# A nanobody against a SmpA/OmlA domain protein

The target was a lipoprotein SmpA/OmlA domain-containing protein from Gammaproteobacteria, possibly a single domain of it. Its binding site spanned several strands and neighbouring loops.

Target sequence: MKTVIAIICSLFVYQSAYANDASISDRVTALENRISELEDQLRDSIGKNRWKDDVLWQRVKKDMTSRSIKSLLGKPGRIEESIFTTWYYHPTSKLYAFVWFDEDKVLGWKGPE

Starting nanobody: QVQLQESGGGLVQAGGSLRLSCAASGITIKDNNMAWYRQTPGKQRERIAIITFQGNTSYVDSVKGRFTISRDDAKNTMYLQMNSLIPEDTAVYYCNLIVLSGGSFIQFWGRGTQVTVSS

Every structure and outcome described here was predicted by a model, not observed in an experiment.

At the start, the binder's CDR2 loop met target K62, F84, W100, D102, L107 and W109, while CDR3 reached target I83, F84, K94 and W100. Each round made two binder substitutions in the template, the best design up to then. Numbering runs sequentially along each chain, not by an antibody scheme.

## CDR2 and the strand around target L107

Round 1 tried N56Y and Q107I. Put simply, the pair made the binder stick less tightly in the prediction. Binder N56 had rested against target K62 and hydrogen-bonded to the target L107 backbone, while binder Q107 had touched target I83. The variant could not be placed confidently, so loss of that bond was only a possible cause.

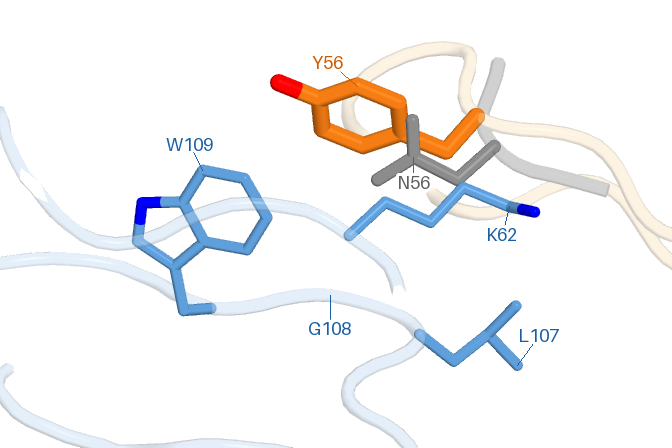
N56Y beside target K62, L107, G108 and W109, with the old side chain gray, the new one orange and target residues blue. Here and below, any dashes link polar atoms that lie close in one sampled model; the text counts only contacts that most of the models share.

In round 2, T52L and N56M within the binding region were predicted to disfavor binding. Both original residues had contacted target L107. Longer side chains may have crowded that strand, but no reliable pose emerged to show it.

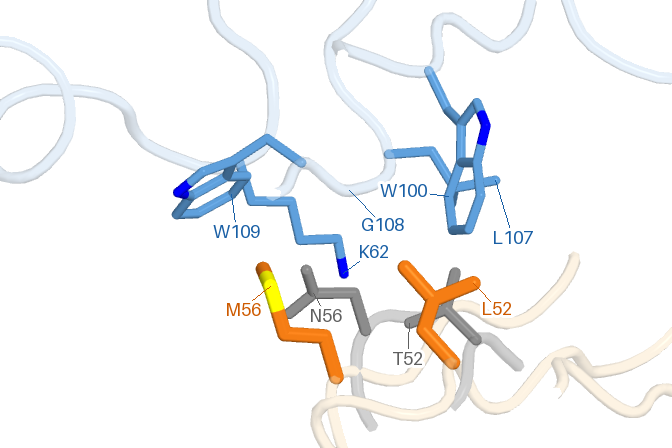
N56M and T52L near target K62, W100 and L107.

Round 3 introduced Q54M and T57I, and modelled engagement of the target intensified. Binder Q54 had hydrogen-bonded to the target W109 backbone, whereas M54 lay against target G108 and W109, where a flexible nonpolar chain could suit the aromatic surface. Binder position 57 kept its backbone hydrogen bond to target K62. Both substitutions entered the template.

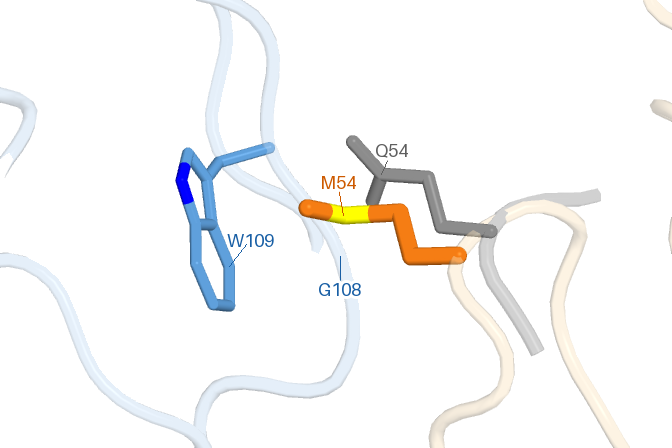
Q54M beside target G108 and W109.

After S58L and F105H in round 4, the computed interface was plausibly far less stable. In the template, binder S58 touched target L107, and binder F105 covered target I83, F84 and W100. Polar histidine may have suited that greasy patch poorly, although the variant's placement was uncertain.

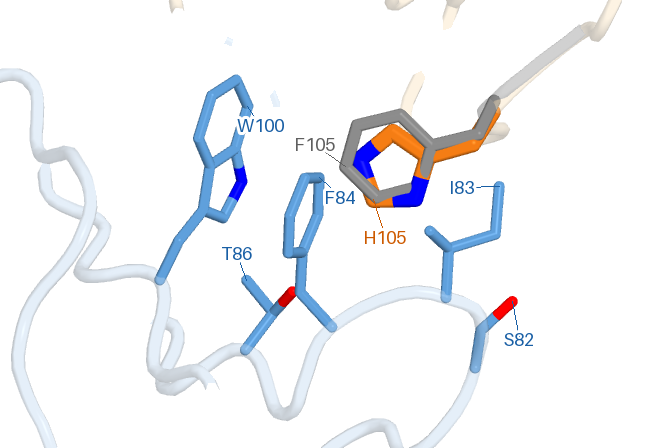
F105H near target I83, F84 and W100.

The round 5 binder, bearing M54K and I57E, was expected to stick worse than the template. Binder K54 only grazed target W109, giving up methionine's packing, while binder E57 retained the backbone bond to target K62. The lost packing or either new charge could have been responsible.

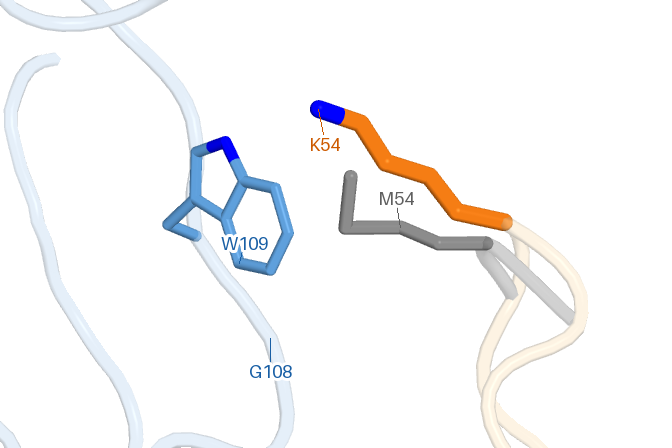
M54K beside target G108 and W109.

Round 6 combined M54N and N56T, which, put simply, loosened predicted binding. Binder N54 hydrogen-bonded to the target W109 backbone, and binder T56 preserved the contacts of N56. Binder F53 gained packing against target F98 and K110, but binder I57 lost its bond to target K62. That loss and the missing methionine may have outweighed the gains.

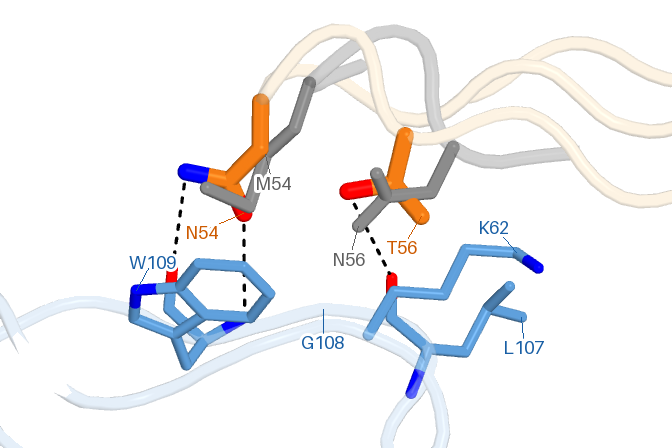
N56T and M54N along target K62, L107, G108 and W109.

## Target D102 and the aromatic face around target W100

In round 7, S58N and L100M favored binding in the model. Binder N58 kept serine's contact with target L107 and added hydrogen bonds to target K62 and D102. An amide both accepts and donates hydrogen bonds, which suits such oppositely charged neighbours. Binder L100 had touched target F98, and M100 reached target W100 as well. Both substitutions were carried forward, their separate contributions unknown.

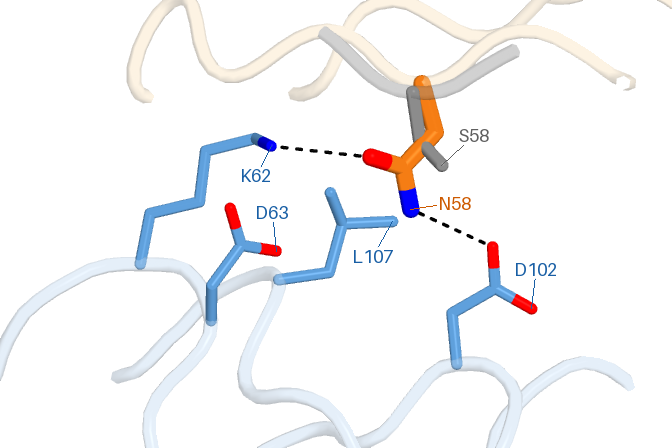
S58N among target K62, D63, D102 and L107.

Round 8 brought M54G and Q107A, and predicted engagement waned sharply. Binder G54, lacking a side chain, held no steady contact, and binder A107 scarcely reached target I83. Binder N33 also lost target W100, although binder I98 gained target F84. Trimming both side chains probably removed useful packing.

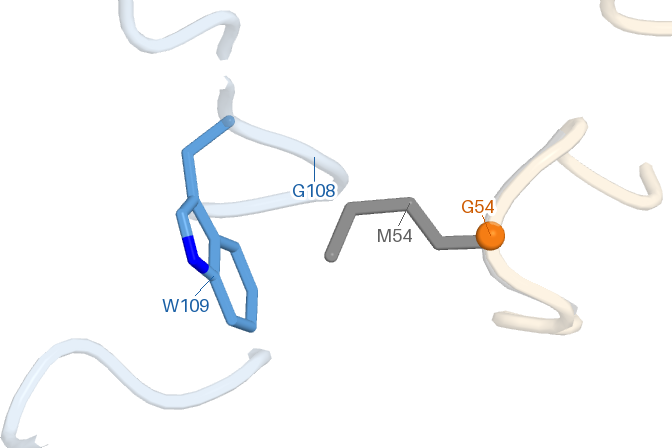
M54G beside target G108 and W109.

After N33V and T52F in round 9, the modelled interface was plausibly much less stable. Binder N33, in CDR1, had leaned on target W100, and binder T52 on target L107. A phenyl ring may have been too large at position 52, but without a dependable pose this remained an inference.

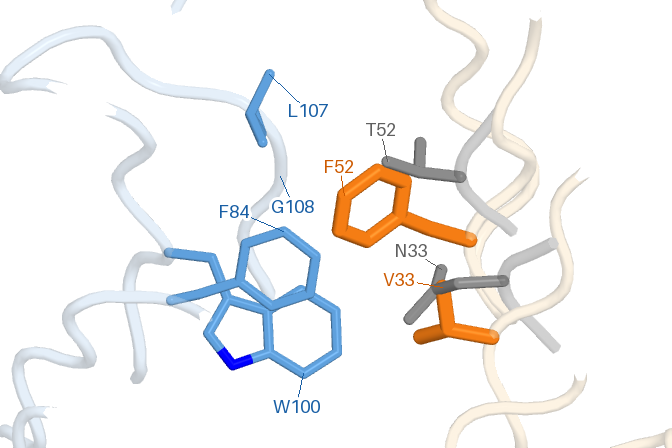
T52F and N33V near target F84, W100 and L107.

The round 10 binder, bearing T52V and F105L, was predicted to stick far better than the template. Valine replaced threonine's hydroxyl with a methyl group and touched target W100 as well as L107, plausibly a better match for nonpolar surroundings. Binder L105 retained phenylalanine's contacts with target I83, F84 and W100. Elsewhere, binder F53 gained target F98, and binder M100 gained target L95. This variant became the template.

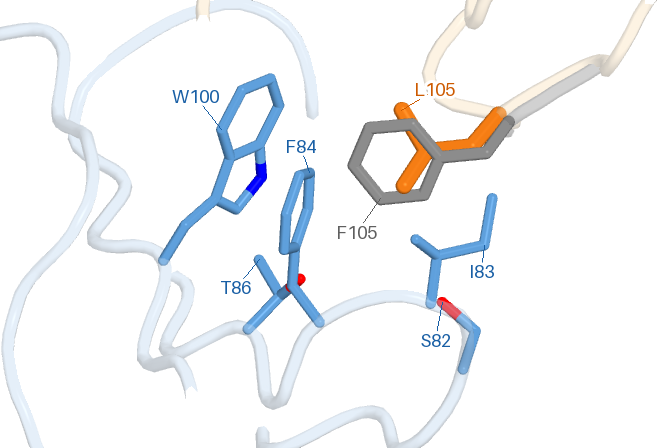
F105L near target I83, F84 and W100.

## Target K62 and the loops facing CDR3

Round 11 tried I57N and G103Y. In plain terms, computed binding became far weaker. Binder N57 kept the backbone bond to target K62. Binder G103 had brushed target Y88, K94 and L95, whereas Y103 brushed only K94. Binder F53 and M100 both lost target F98, and M100 also lost target L95, suggesting that the binding loops had shifted.

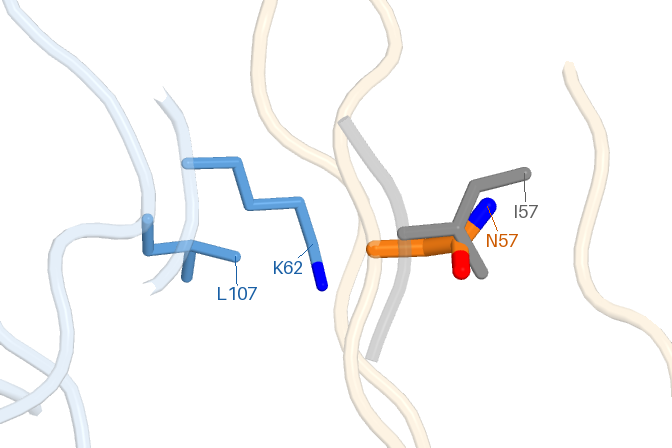
I57N beside target K62 and L107.

In round 12, N33L and I98F strongly disfavored predicted binding. Binder N33 had contacted target W100, and binder I98 had contacted target I83. The replacements may have fitted poorly despite being hydrophobic, but no trustworthy pose was available to explain the result.

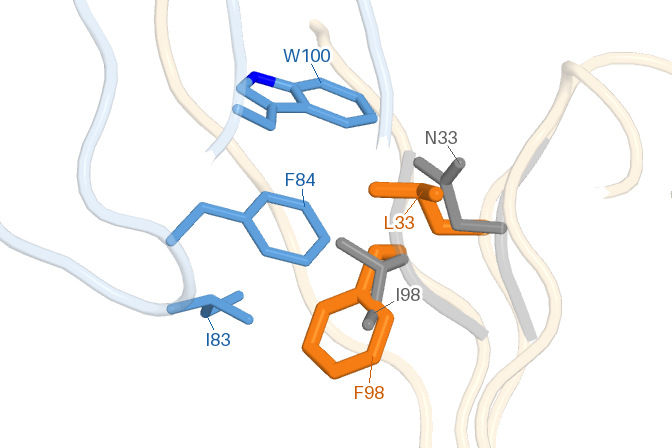
I98F and N33L, laid onto the earlier design's pose, near target I83, F84 and W100.

Round 13 paired N56V with I57T, and modelled engagement fell steeply. Binder V56 still touched target K62 and L107, but its side chain could not hydrogen-bond to the L107 backbone. Binder N58 also lost its bond to target K62, while binder T57 kept its own. The missing polar contacts offered a likely explanation.

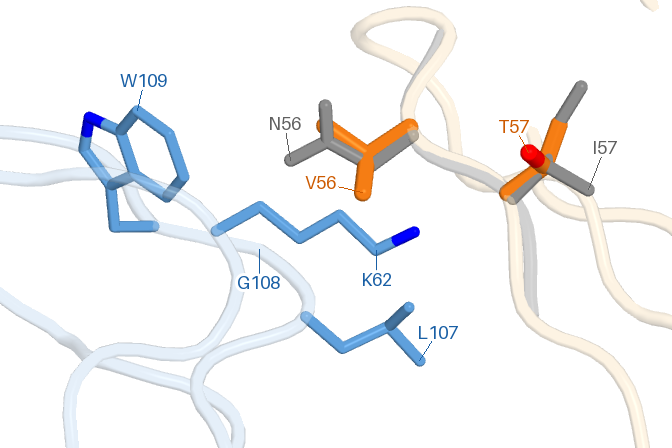
N56V and I57T along target K62, L107, G108 and W109.

After I57T and L105F in round 14, the predicted interface was plausibly about as stable as before, and the template stayed. Both positions regained their starting residues and kept their contacts, although binder M100 lost target L95. Unless the two effects cancelled, this hinted that positions 54, 52 and 56 had mattered more than their partners in rounds 3, 10 and 13, respectively.

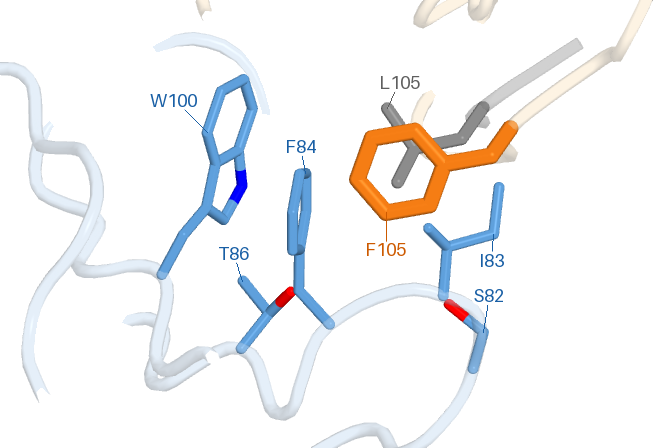
L105F near target I83, F84 and W100.

The round 15 binder, bearing N58D and L105I, was expected to stick far worse than the template. Binder D58 traded asparagine's hydrogen bonds for a negative charge near target D63 and D102. Binder I105, branched closer to the backbone than leucine, kept target I83 but lost F84 and W100, and binder M100 lost target L95. Repulsion and poorer packing could both have contributed.

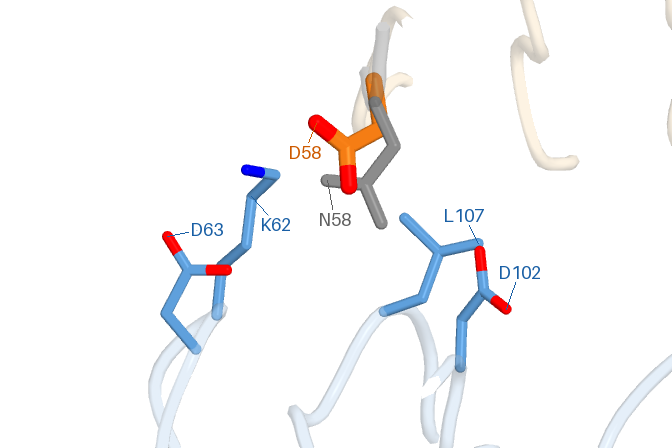
N58D among target K62, D63, D102 and L107.

Round 16 tried N56E and I57Y. Put simply, the modelled binder held on far less tightly. Binder E56 still lay against target K62 and L107 but lacked the hydrogen bond to the L107 backbone, while binder Y57 kept its backbone bond to target K62. Placing an acid near that lysine apparently did not compensate.

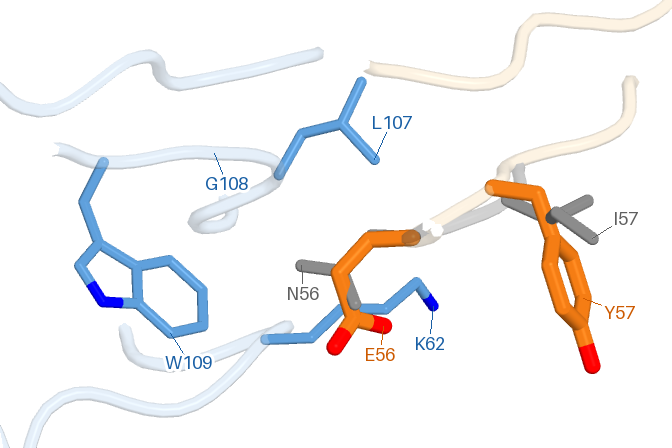
N56E and I57Y along target K62, L107, G108 and W109.

## The whole interface

The best design was the round 10 template, carrying T52V, Q54M, T57I, S58N, L100M and F105L. It was predicted to bind far better than the starting nanobody, with a confidently modelled interface.

Final sequence: QVQLQESGGGLVQAGGSLRLSCAASGITIKDNNMAWYRQTPGKQRERIAIIVFMGNINYVDSVKGRFTISRDDAKNTMYLQMNSLIPEDTAVYYCNLIVMSGGSLIQFWGRGTQVTVSS

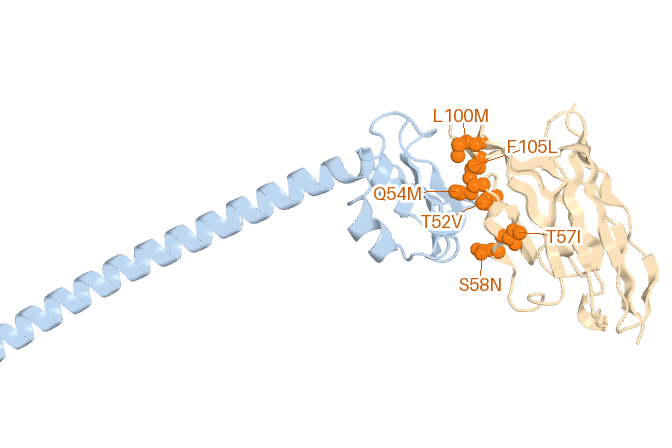
The final complex, with the target pale blue, the binder pale orange and side chains that differ from the start as orange spheres.

The predictions favored well-fitted nonpolar side chains over target I83, F84, F98, W100 and L107. On the binder, these were a compact valine at 52, methionine at 100 and leucine or phenylalanine at 105, supported by I50, F53 and I98 and by packing from the polar N33 and Q107. Methionine at binder 54 extended the contact to target G108 and W109.

Among polar contacts, the predictions favored binder N56 bonded to the target L107 backbone and binder N58 bridging target K62 and D102, beside the retained salt bridge from binder R47 to target D102. Binder position 57 bonded through its backbone and appeared to accept isoleucine or threonine.

Disfavored designs carried bulk at binder 52, 98 or 103, an acid or leucine at 58, histidine or isoleucine at 105, or replacements for N33, M54 or N56. Because substitutions always came in pairs, each single-position preference remained an inference.